# A nanobody on the helices of *E. coli* dGTPase

The surface at issue is a patch formed mostly by helices, with a greasy middle and a charged, largely acidic rim. It belongs to deoxyguanosinetriphosphate triphosphohydrolase from Escherichia coli, an enzyme that splits dGTP into deoxyguanosine and triphosphate. The binder is a nanobody, which reaches the patch with its three variable loops, CDR1, CDR2 and CDR3.

Target sequence: MFSHPDVEQLELQGYRVISGLLEIYRPLLSLSLSDFTELVEKERVKRFPIESRLFHKLSTRHRLAYVEAVSKLPSDSPEFPLWEYYYRCRLLQDYISGMTDLYAWDEYRRLMAVEQ

Starting nanobody: DVQLVESGGGSVQAGGSLRLSCAASGKNLRNRTFGWFRQAPGKEREGVAAGRSIDGSTYYADSVKGRFTVSLDNAENTVYLQMNSLKPEDTALYYCAAGSVLRKLNLRPEDYDYWGQGTQVTVSS

Backbone model:
């Protein structure tokens, strides 16, 4: 029977990669509703260069799911900003959690190398 | 920013057809809601038709449903309104508008950020 410590090390590495990806993508969550809406509509906004690059890394499928979900919300609901933010969080969570372990590791490594 | 220019208006007899065009300059309309509105003299501006390219959804006022069709040509960045079986009550100044893709599709003028100057449609008996 081998090896609780080896399994624990792999789990810690996986957690670190997923947590690191969430932190790297956090700037998309920090945009206001109006700024994120502009990014969604224009796909690239010069005053938000980092957020634009991160947005382009999200798959088209996940981005379309976000747009479809938000666009079905009642337009004049006072809770529209809350639900938009919920779906914005889901966009990131679904994208990151849908990565294979190898893809997530490669993406994290590339992003960390660029930031150095 | 989006600049919208309507064309294709004119005079036609009742029962006839017209196709309005709305050329957009600047940003692409594929990631926006587009709409057509109209205003007859002495009346409030009313929504006619709206649509959006990303999911193909459309929404029509009851008074034009089945007679009017809205569409987008992404390559030409141009919105069309095909108007069939025209009636004298369709006489109005027709406006093209663009709004957020993140709002539910609707015909409320206050939800549209960009507007053209309008093109006149006159339907005679």
């Amino acid at each position: 029977m081998f090896s609780h410590p080896d399994v624990e090390q792999l789990e810690l590495q996986g957690y670190r990669v997923i947590s690191g990806l969430l932190e790297i993508y956090r700037p998309l969550l920090s945009l206001s509703l109006s700024d994120f809406t502009e990014l969604v509509e224009k796909e690239r906004v010069k005053r938000f260069p980092i957020e634009s690059r991160l947005f382009h890394k999200l798959s088209t499928r996940h981005r379309l799911a976000y747009v479809e979900a938000v666009s079905k919300l009642p337009s004049d609901s006072p809770e529209f900003p809350l639900w938009e933010y919920y779906y914005r969080c889901r966009l990131l969570q679904d994208y990151i959690s849908g990565m294979t372990d190898l893809y997530a590791w490669d993406e994290y490594r590339r992003l960390m190398a660029v930031e150095q | 920013d989006v600049q919208l220019v309507e064309s294709g208006g004119g005079s036609v007899q009742a029962g006839g057809s017209l196709r309005l065009s709305c050329a957009a300059s600047g940003k692409n309309l594929r990631n926006r809601t587009f709409g057509w509105f109209r205003q007859a003299p002495g009346k409030e501006r009313e929504g006619v038709a709206a649509g959006r390219s990303i999911d193909g959804s459309t929404y029509y006022a009851d008074s034009v449903k089945g007679r009017f069709t809205v569409s987008l040509d992404n390559a030409e960045n141009t919105v069309y309104l095909q108007m069939n079986s025209l009636k004298p009550e369709d006489t109005a100044l027709y406006y093209c508008a663009a709004g957020s893709v993140l709002r539910k599709l609707n015909l409320r003028p206050e939800d549209y950020d960009y507007w053209g100057q309008g093109t006149q449609v006159t339907v005679s008996s």

Both chains are numbered sequentially as shown, not by an antibody scheme. Every structure and every binding result described here was computed by a structure prediction model, not measured.

On the target, Thr37, Tyr66, Val67 and Val70 supplied much of the greasy middle. Glu41, Glu43, Glu68 and Asp76 supplied negative charge around it, with Lys42 as a positive neighbor. In the starting model, the nanobody's CDR3 Leu102 sat on the middle, while CDR1 placed Arg30 against Glu43 and Arg32 against Glu41 in salt bridges. CDR2 contributed Ile54, which touched Val67, and Arg52, which hydrogen-bonded to Ser71.

This starting design was the first template. A variant took over as template only when it ranked higher.

## Ser100Lys with Arg103Trp

The first variant changed two CDR3 residues, Ser100Lys and Arg103Trp, and scored far below the template by the model. In the template, Ser100 hydrogen-bonded to the target's Glu41, and Arg103 to the backbone of Ser75. The model gave no dependable placement for the variant, so its new contacts can't be read. Lysine should suit a glutamate on charge alone, so the contacts don't explain the size of the drop, and the two edits can't be separated. The template stayed.

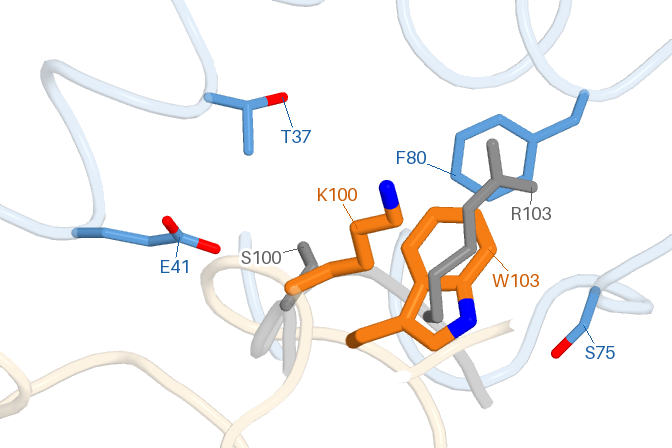
Close-up of Ser100Lys and Arg103Trp laid onto the earlier design's pose, old side chains gray, new ones orange, and target residues Thr37, Glu41, Ser75 and Phe80 blue. Here and below, any dashes link polar atoms that lie close in one sampled model; some don't hold up in repeat predictions, and the text doesn't count them.

## Ile54Met with Ser100Asn

Next came Ile54Met in CDR2 together with Ser100Asn in CDR3, and this variant was a better predicted binder than the template. Met54 kept the contact with the target's Val67, while Asn100 only grazed Thr37 and Glu41, where Ser100 had hydrogen-bonded. Around them, the nanobody's Asp55 came to rest on Glu68, Val101 moved from Val67 to Glu41, and Arg103 lost its hydrogen bond to Ser75. That ledger doesn't clearly account for the gain, and neither edit can claim it alone. Both were carried forward.

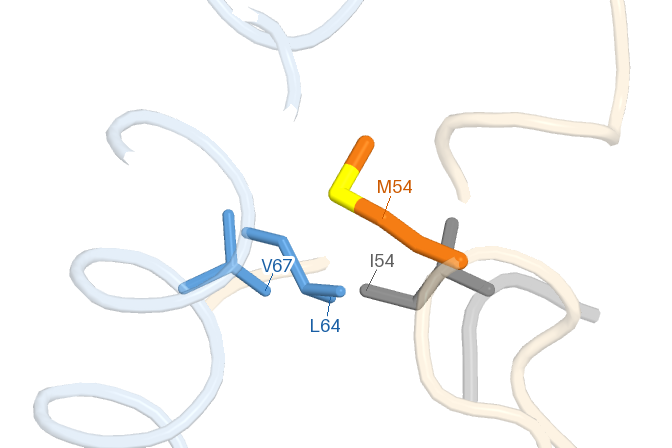
Close-up of Ile54Met beside target residues Leu64 and Val67.

## Arg103Val

Arg103Val, a single edit in CDR3, was predicted to be very harmful. Arg103 had been only lightly in touch with the target's Ser71, Ser75 and Asp76, and the model could not settle where the variant would sit. One plausible reason is polarity: valine offers nothing polar to a serine and an aspartate. The template was kept.

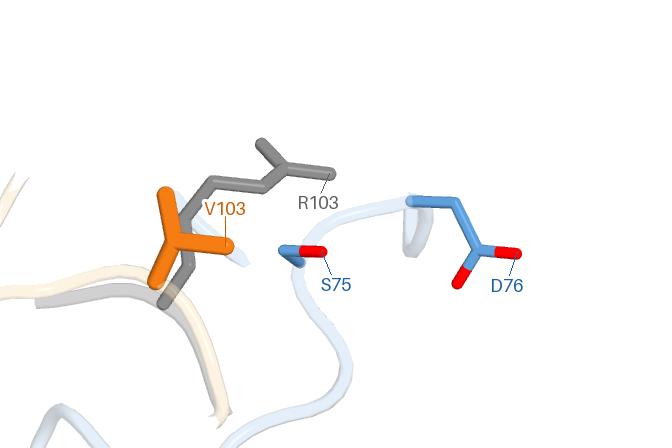
Close-up of Arg103Val beside target residues Ser75 and Asp76.

## Arg52Asn with Asp55Arg

Two CDR2 edits, Arg52Asn and Asp55Arg, made a variant much less likely to bind, by the model. The template's Arg52 hydrogen-bonded to the target's Ser71. Its Asp55 lay against Glu68, negative beside negative, so an arginine there might have been expected to help. No reliable pose came back to show why it didn't, and the loss of Arg52 may be to blame. The pair was dropped.

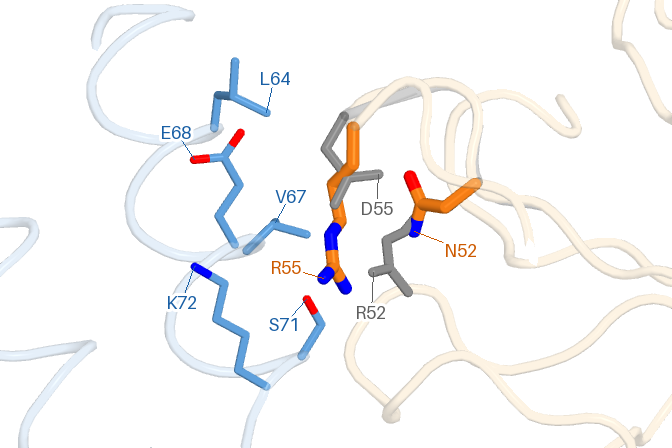
Close-up of Arg52Asn and Asp55Arg laid onto the earlier design's pose, with target residues Leu64, Val67, Glu68, Ser71 and Lys72.

## Asp55Thr

The same CDR2 position was then changed alone, Asp55Thr, and the variant scored far above the template by the model. Thr55 still touched the target's Glu68 and added contact with Val67. The likely reason is charge: threonine is neutral, so the repulsion between Asp55 and Glu68 was gone. With only one edit made, the predicted gain belongs to it, and Thr55 entered the template.

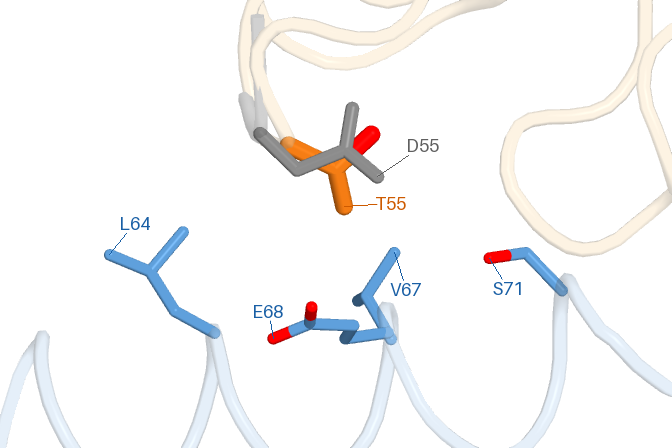
Close-up of Asp55Thr with target residues Leu64, Val67, Glu68 and Ser71.

## Asn31Phe with Arg52Gly

Asn31Phe in CDR1 and Arg52Gly in CDR2 were tried together, and the variant was a far poorer predicted binder. Asn31 had hydrogen-bonded to the backbone of the target's Glu41 and to Glu43, and Arg52 to Ser71. Phenylalanine's side chain can't hydrogen-bond in that way, and glycine has no side chain to do it with, which probably hurt. How much each edit cost is unknown, as the variant had no trustworthy pose. The template was unchanged.

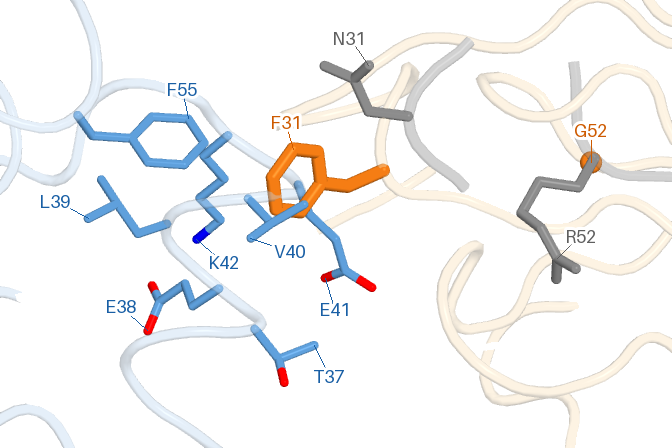
Close-up of Asn31Phe and Arg52Gly laid onto the earlier design's pose, with target residues Thr37, Glu38, Leu39, Val40, Glu41, Lys42 and Phe55.

## Arg32Ala with Arg108Lys

Arg32Ala in CDR1 joined Arg108Lys in CDR3, and the pair was predicted to be harmless, level with the template. Lys108 kept the salt bridge to the target's Asp76, as its matching positive charge would allow. Ala32 lost the one Arg32 had made with Glu41, but the nanobody's Lys27 formed a salt bridge with that same glutamate, which may have made up for it. With no gain to show, the variant was not adopted.

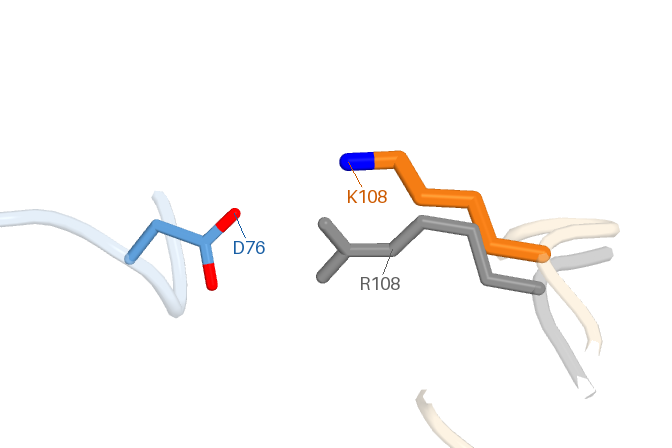
Close-up of Arg108Lys beside target residue Asp76.

## Thr55Tyr with Leu102Val

This variant paired Thr55Tyr in CDR2 with Leu102Val in CDR3, and it was much less likely to bind, by the model. Thr55 had been touching the target's Val67 and Glu68, while Leu102 covered Thr37, Tyr66, Val67 and Val70. Tyrosine is much bulkier than threonine, and valine is smaller than leucine, so either change of size could have upset the fit. The prediction was too unsure of the pose to say which. Thr55 and Leu102 stayed.

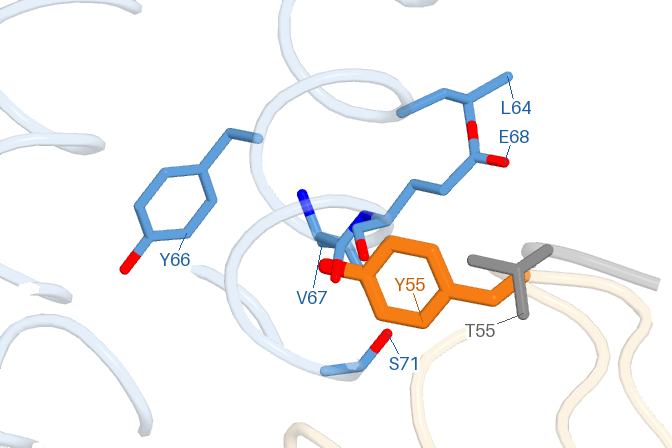
Close-up of Thr55Tyr laid onto the earlier design's pose, with target residues Leu64, Tyr66, Val67, Glu68 and Ser71.

## Leu102Ile

Leu102Ile tested the CDR3 leucine alone, and the model placed it far below the template. Ile102 still met the target's Thr37 and Val70 and reached Phe80, but it let go of Tyr66 and Val67. Nearby, Arg103 exchanged its salt bridge with Asp76 for a hydrogen bond to the backbone of Ser75. Isoleucine is as greasy as leucine and about the same size, so the difference probably lay in its shape. Leu102 was retained.

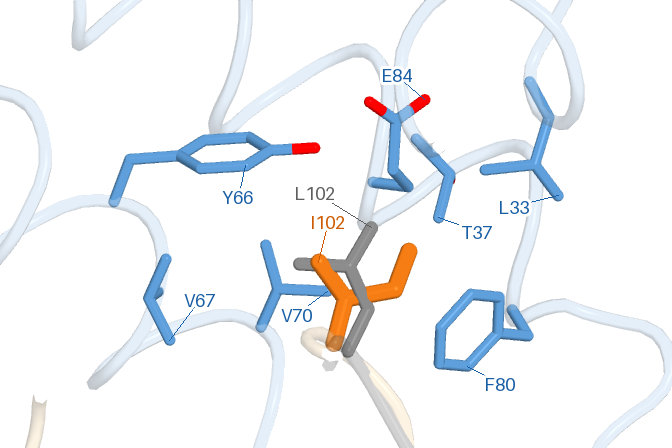
Close-up of Leu102Ile with target residues Leu33, Thr37, Tyr66, Val67, Val70, Phe80 and Glu84.

## Asn31Phe with Lys104Leu

Asn31Phe returned, this time beside Lys104Leu in CDR3, and the variant was predicted to be severely harmful. The template's Asn31 still held its hydrogen bonds to Glu41 and Glu43 on the target, which phenylalanine would be expected to lose. Lys104 bonded to Ser75 through its own backbone, a link that a new side chain doesn't remove by itself. No firm pose emerged, and the shares of the two edits remain open. Neither was kept.

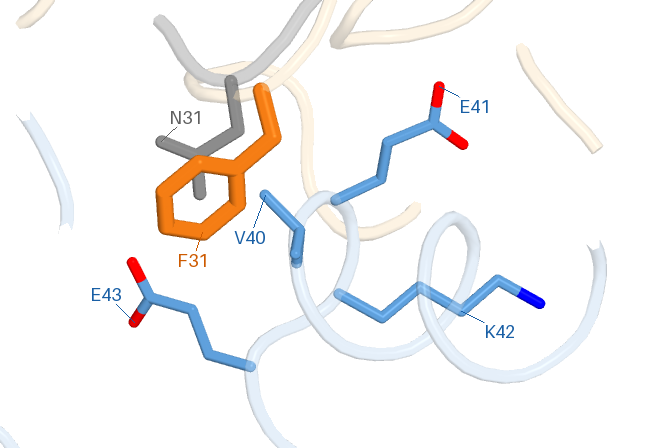
Close-up of Asn31Phe laid onto the earlier design's pose, with target residues Val40, Glu41, Lys42 and Glu43.

## Lys27Glu with Arg103His

With Lys27Glu in CDR1 and Arg103His in CDR3, the variant was more likely to bind than the template, by the model. Residue 27 lay against the target's Lys42 before and after, so like charges became opposite ones, a plausible source of help. His103 gave up the salt bridge to Asp76 and rested on Ser75 instead. Leu102 lost its touch on Val67, and Lys104 its backbone bond to Ser75. The gain belongs to the pair, and both edits joined the template.

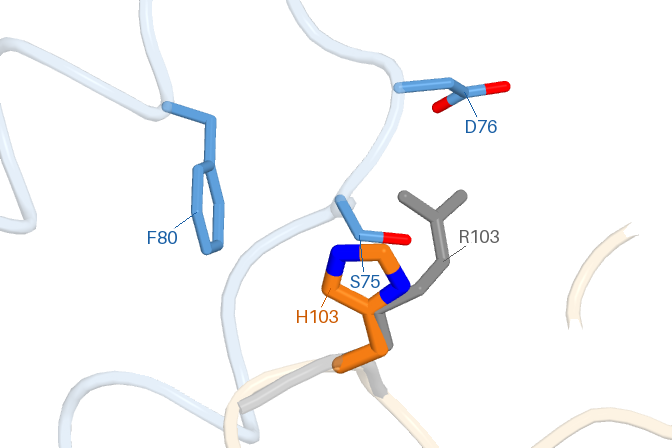
Close-up of Arg103His with target residues Ser75, Asp76 and Phe80.

## His103Asn

His103Asn, made alone, was a poorer predicted binder, though not drastically so. Asn103 merely brushed the target's Ser71 and Ser75, where His103 had rested firmly on Ser75. Lys104 regained its backbone bond to Ser75, but the CDR2 Met54 lost Leu64. Asparagine is polar like histidine but smaller and without a ring, which may be why it gripped less. His103 remained.

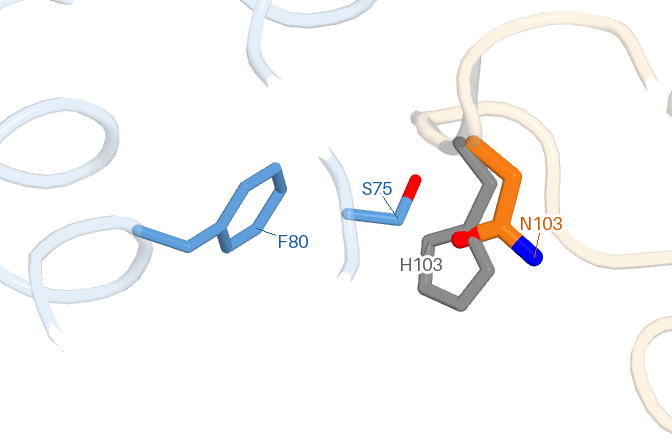
Close-up of His103Asn with target residues Ser75 and Phe80.

## Arg30Asn with Met54Ile

Arg30Asn in CDR1 and Met54Ile in CDR2 were combined, and the variant scored below the template by a plain margin, in the model's ranking. Asn30 made no lasting contact where Arg30 had held a salt bridge to the target's Glu43, as expected of an uncharged side chain. Ile54 kept Val67 but lost Leu64, and Asn31 lost its bond to the backbone of Glu41. The two edits share the blame, and the template held.

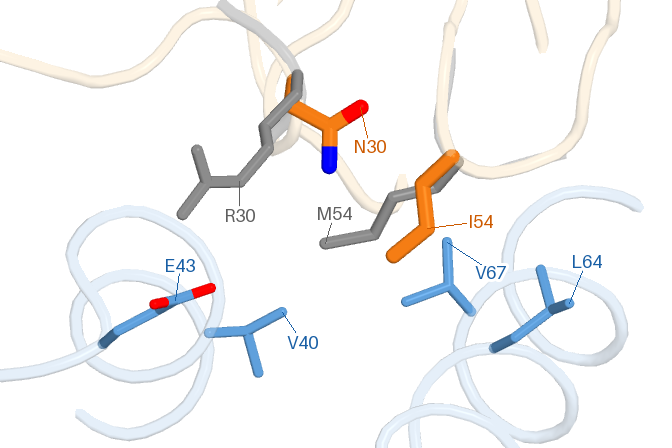
Close-up of Arg30Asn and Met54Ile with target residues Val40, Glu43, Leu64 and Val67.

## Glu27Asp with Leu102Glu

Glu27Asp in CDR1 came with Leu102Glu in CDR3, and the variant was a far poorer predicted binder. Glu27 had touched the target's Lys42, and aspartate keeps that negative charge on a shorter side chain. Leu102 had covered Thr37, Tyr66 and Val70, a mostly greasy spot where a charged glutamate is a likely misfit. The pose was too uncertain to confirm this. Both edits were discarded.

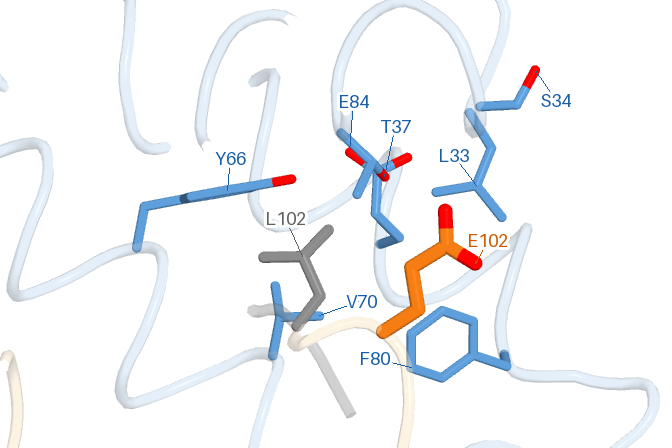
Close-up of Leu102Glu laid onto the earlier design's pose, with target residues Leu33, Ser34, Thr37, Tyr66, Val70, Phe80 and Glu84.

## Asn100Tyr

Asn100Tyr, a lone CDR3 edit, was predicted to be moderately harmful. Tyr100 made no more of the site than Asn100 had, just skimming the target's Glu41. Leu102 regained Val67, yet Met54 lost Leu64 and Thr55 lost Val67. The larger side chain may have disturbed its neighbors without earning a contact of its own. Asn100 stayed in the template.

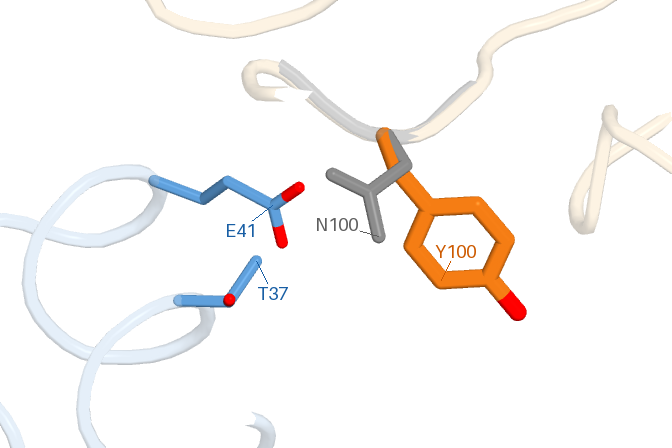
Close-up of Asn100Tyr with target residues Thr37 and Glu41.

## Arg30Leu with Leu102Thr

Arg30Leu in CDR1 and Leu102Thr in CDR3 together made a variant that was far less likely to bind, by the model. Leucine can't form the salt bridge that Arg30 made with the target's Glu43, and threonine is smaller and more polar than the leucine that covered Thr37, Tyr66 and Val70. Either loss could matter, but the model offered no clear pose to weigh them. The template was left alone.

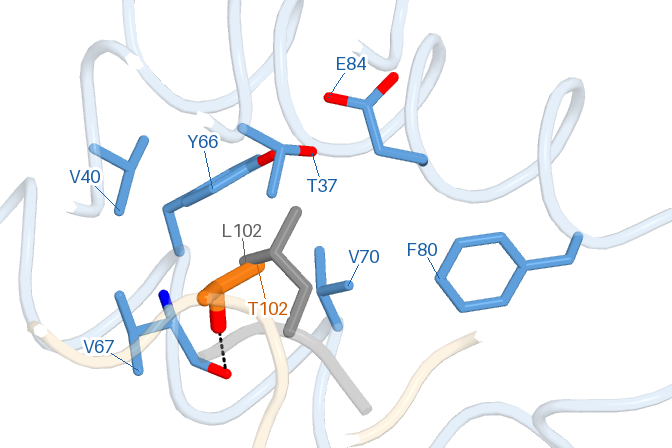
Close-up of Leu102Thr with target residues Thr37, Val40, Tyr66, Val67, Val70, Phe80 and Glu84.

## Met54Trp with Asn100Arg

Met54Trp in CDR2 and Asn100Arg in CDR3 were made together, and the variant scored far below the template by the model. Met54 had lain on the target's Leu64 and Val67, and tryptophan may simply have been too large for that space. Asn100 had hardly met Thr37 and Glu41. An arginine near Glu41 looks reasonable on charge, so the contacts don't show what went wrong, and no settled pose was available. The template stood.

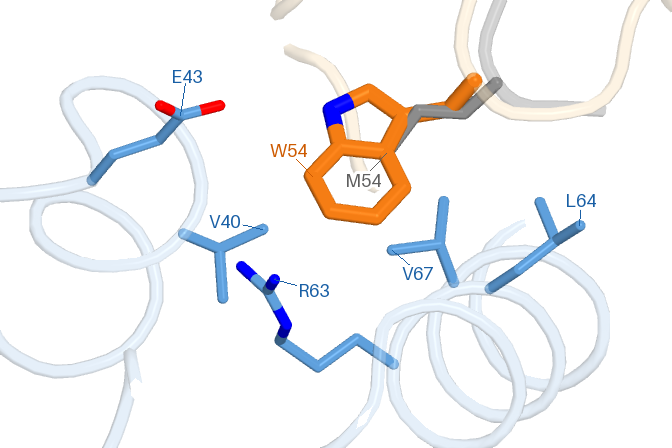
Close-up of Met54Trp with target residues Val40, Glu43, Arg63, Leu64 and Val67.

## The best design

The best-ranked design was the template that had gained Lys27Glu and Arg103His on top of Ile54Met, Ser100Asn and Asp55Thr. It was a far better predicted binder than the starting nanobody, and its modelled interface was confident.

Final nanobody: DVQLVESGGGSVQAGGSLRLSCAASGENLRNRTFGWFRQAPGKEREGVAAGRSMTGSTYYADSVKGRFTVSLDNAENTVYLQMNSLKPEDTALYYCAAGNVLHKLNLRPEDYDYWGQGTQVTVSS

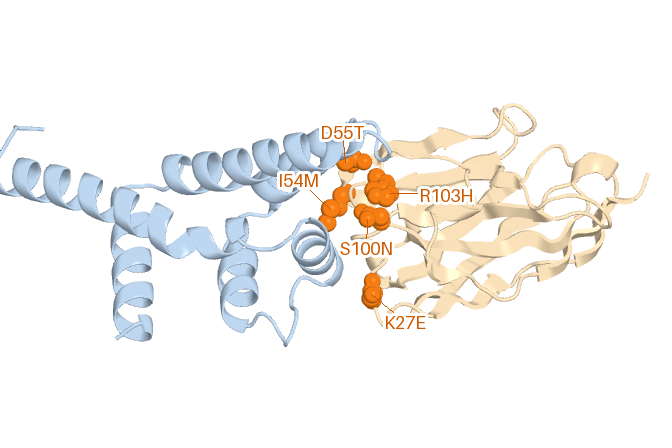
The whole final complex, target pale blue and nanobody pale orange, with the side chains that differ from the start shown as orange spheres.

## What this target wants from a binder

The predictions favor a leucine at CDR3 position 102, over the target's Thr37, Tyr66 and Val70. Isoleucine alone was enough to spoil the result, and valine, glutamate and threonine all failed in company with other edits.

In CDR2, they favor a small, neutral residue at 55, next to Glu68. Asp55Thr is the clearest gain, while arginine and tyrosine there failed only alongside other edits. At 54, they lean toward methionine, which reached Leu64 and Val67, over isoleucine or tryptophan, though that position was never tested alone. Arg52, with its hydrogen bond to Ser71, looks worth keeping, on similarly shared evidence.

In CDR1, the modelled contacts support asparagine at 31 for its hydrogen bonds to Glu41 and Glu43, arginine at 30 for Glu43, and perhaps a negative residue at 27 for Lys42. Arg32 seemed dispensable in the one variant that removed it, but Lys27 may have covered for it then, and the final design has Glu27 instead.

Position 103, near Ser75, favors histidine over asparagine, and a greasy valine did badly there. Position 100 is best left modest: tyrosine alone weakened the prediction, and lysine and arginine were each part of failed pairs. On the whole, the predictions advise against placing negative charge beside Glu68, putting charge over the greasy middle, or trusting opposite charges alone to rescue a poor fit.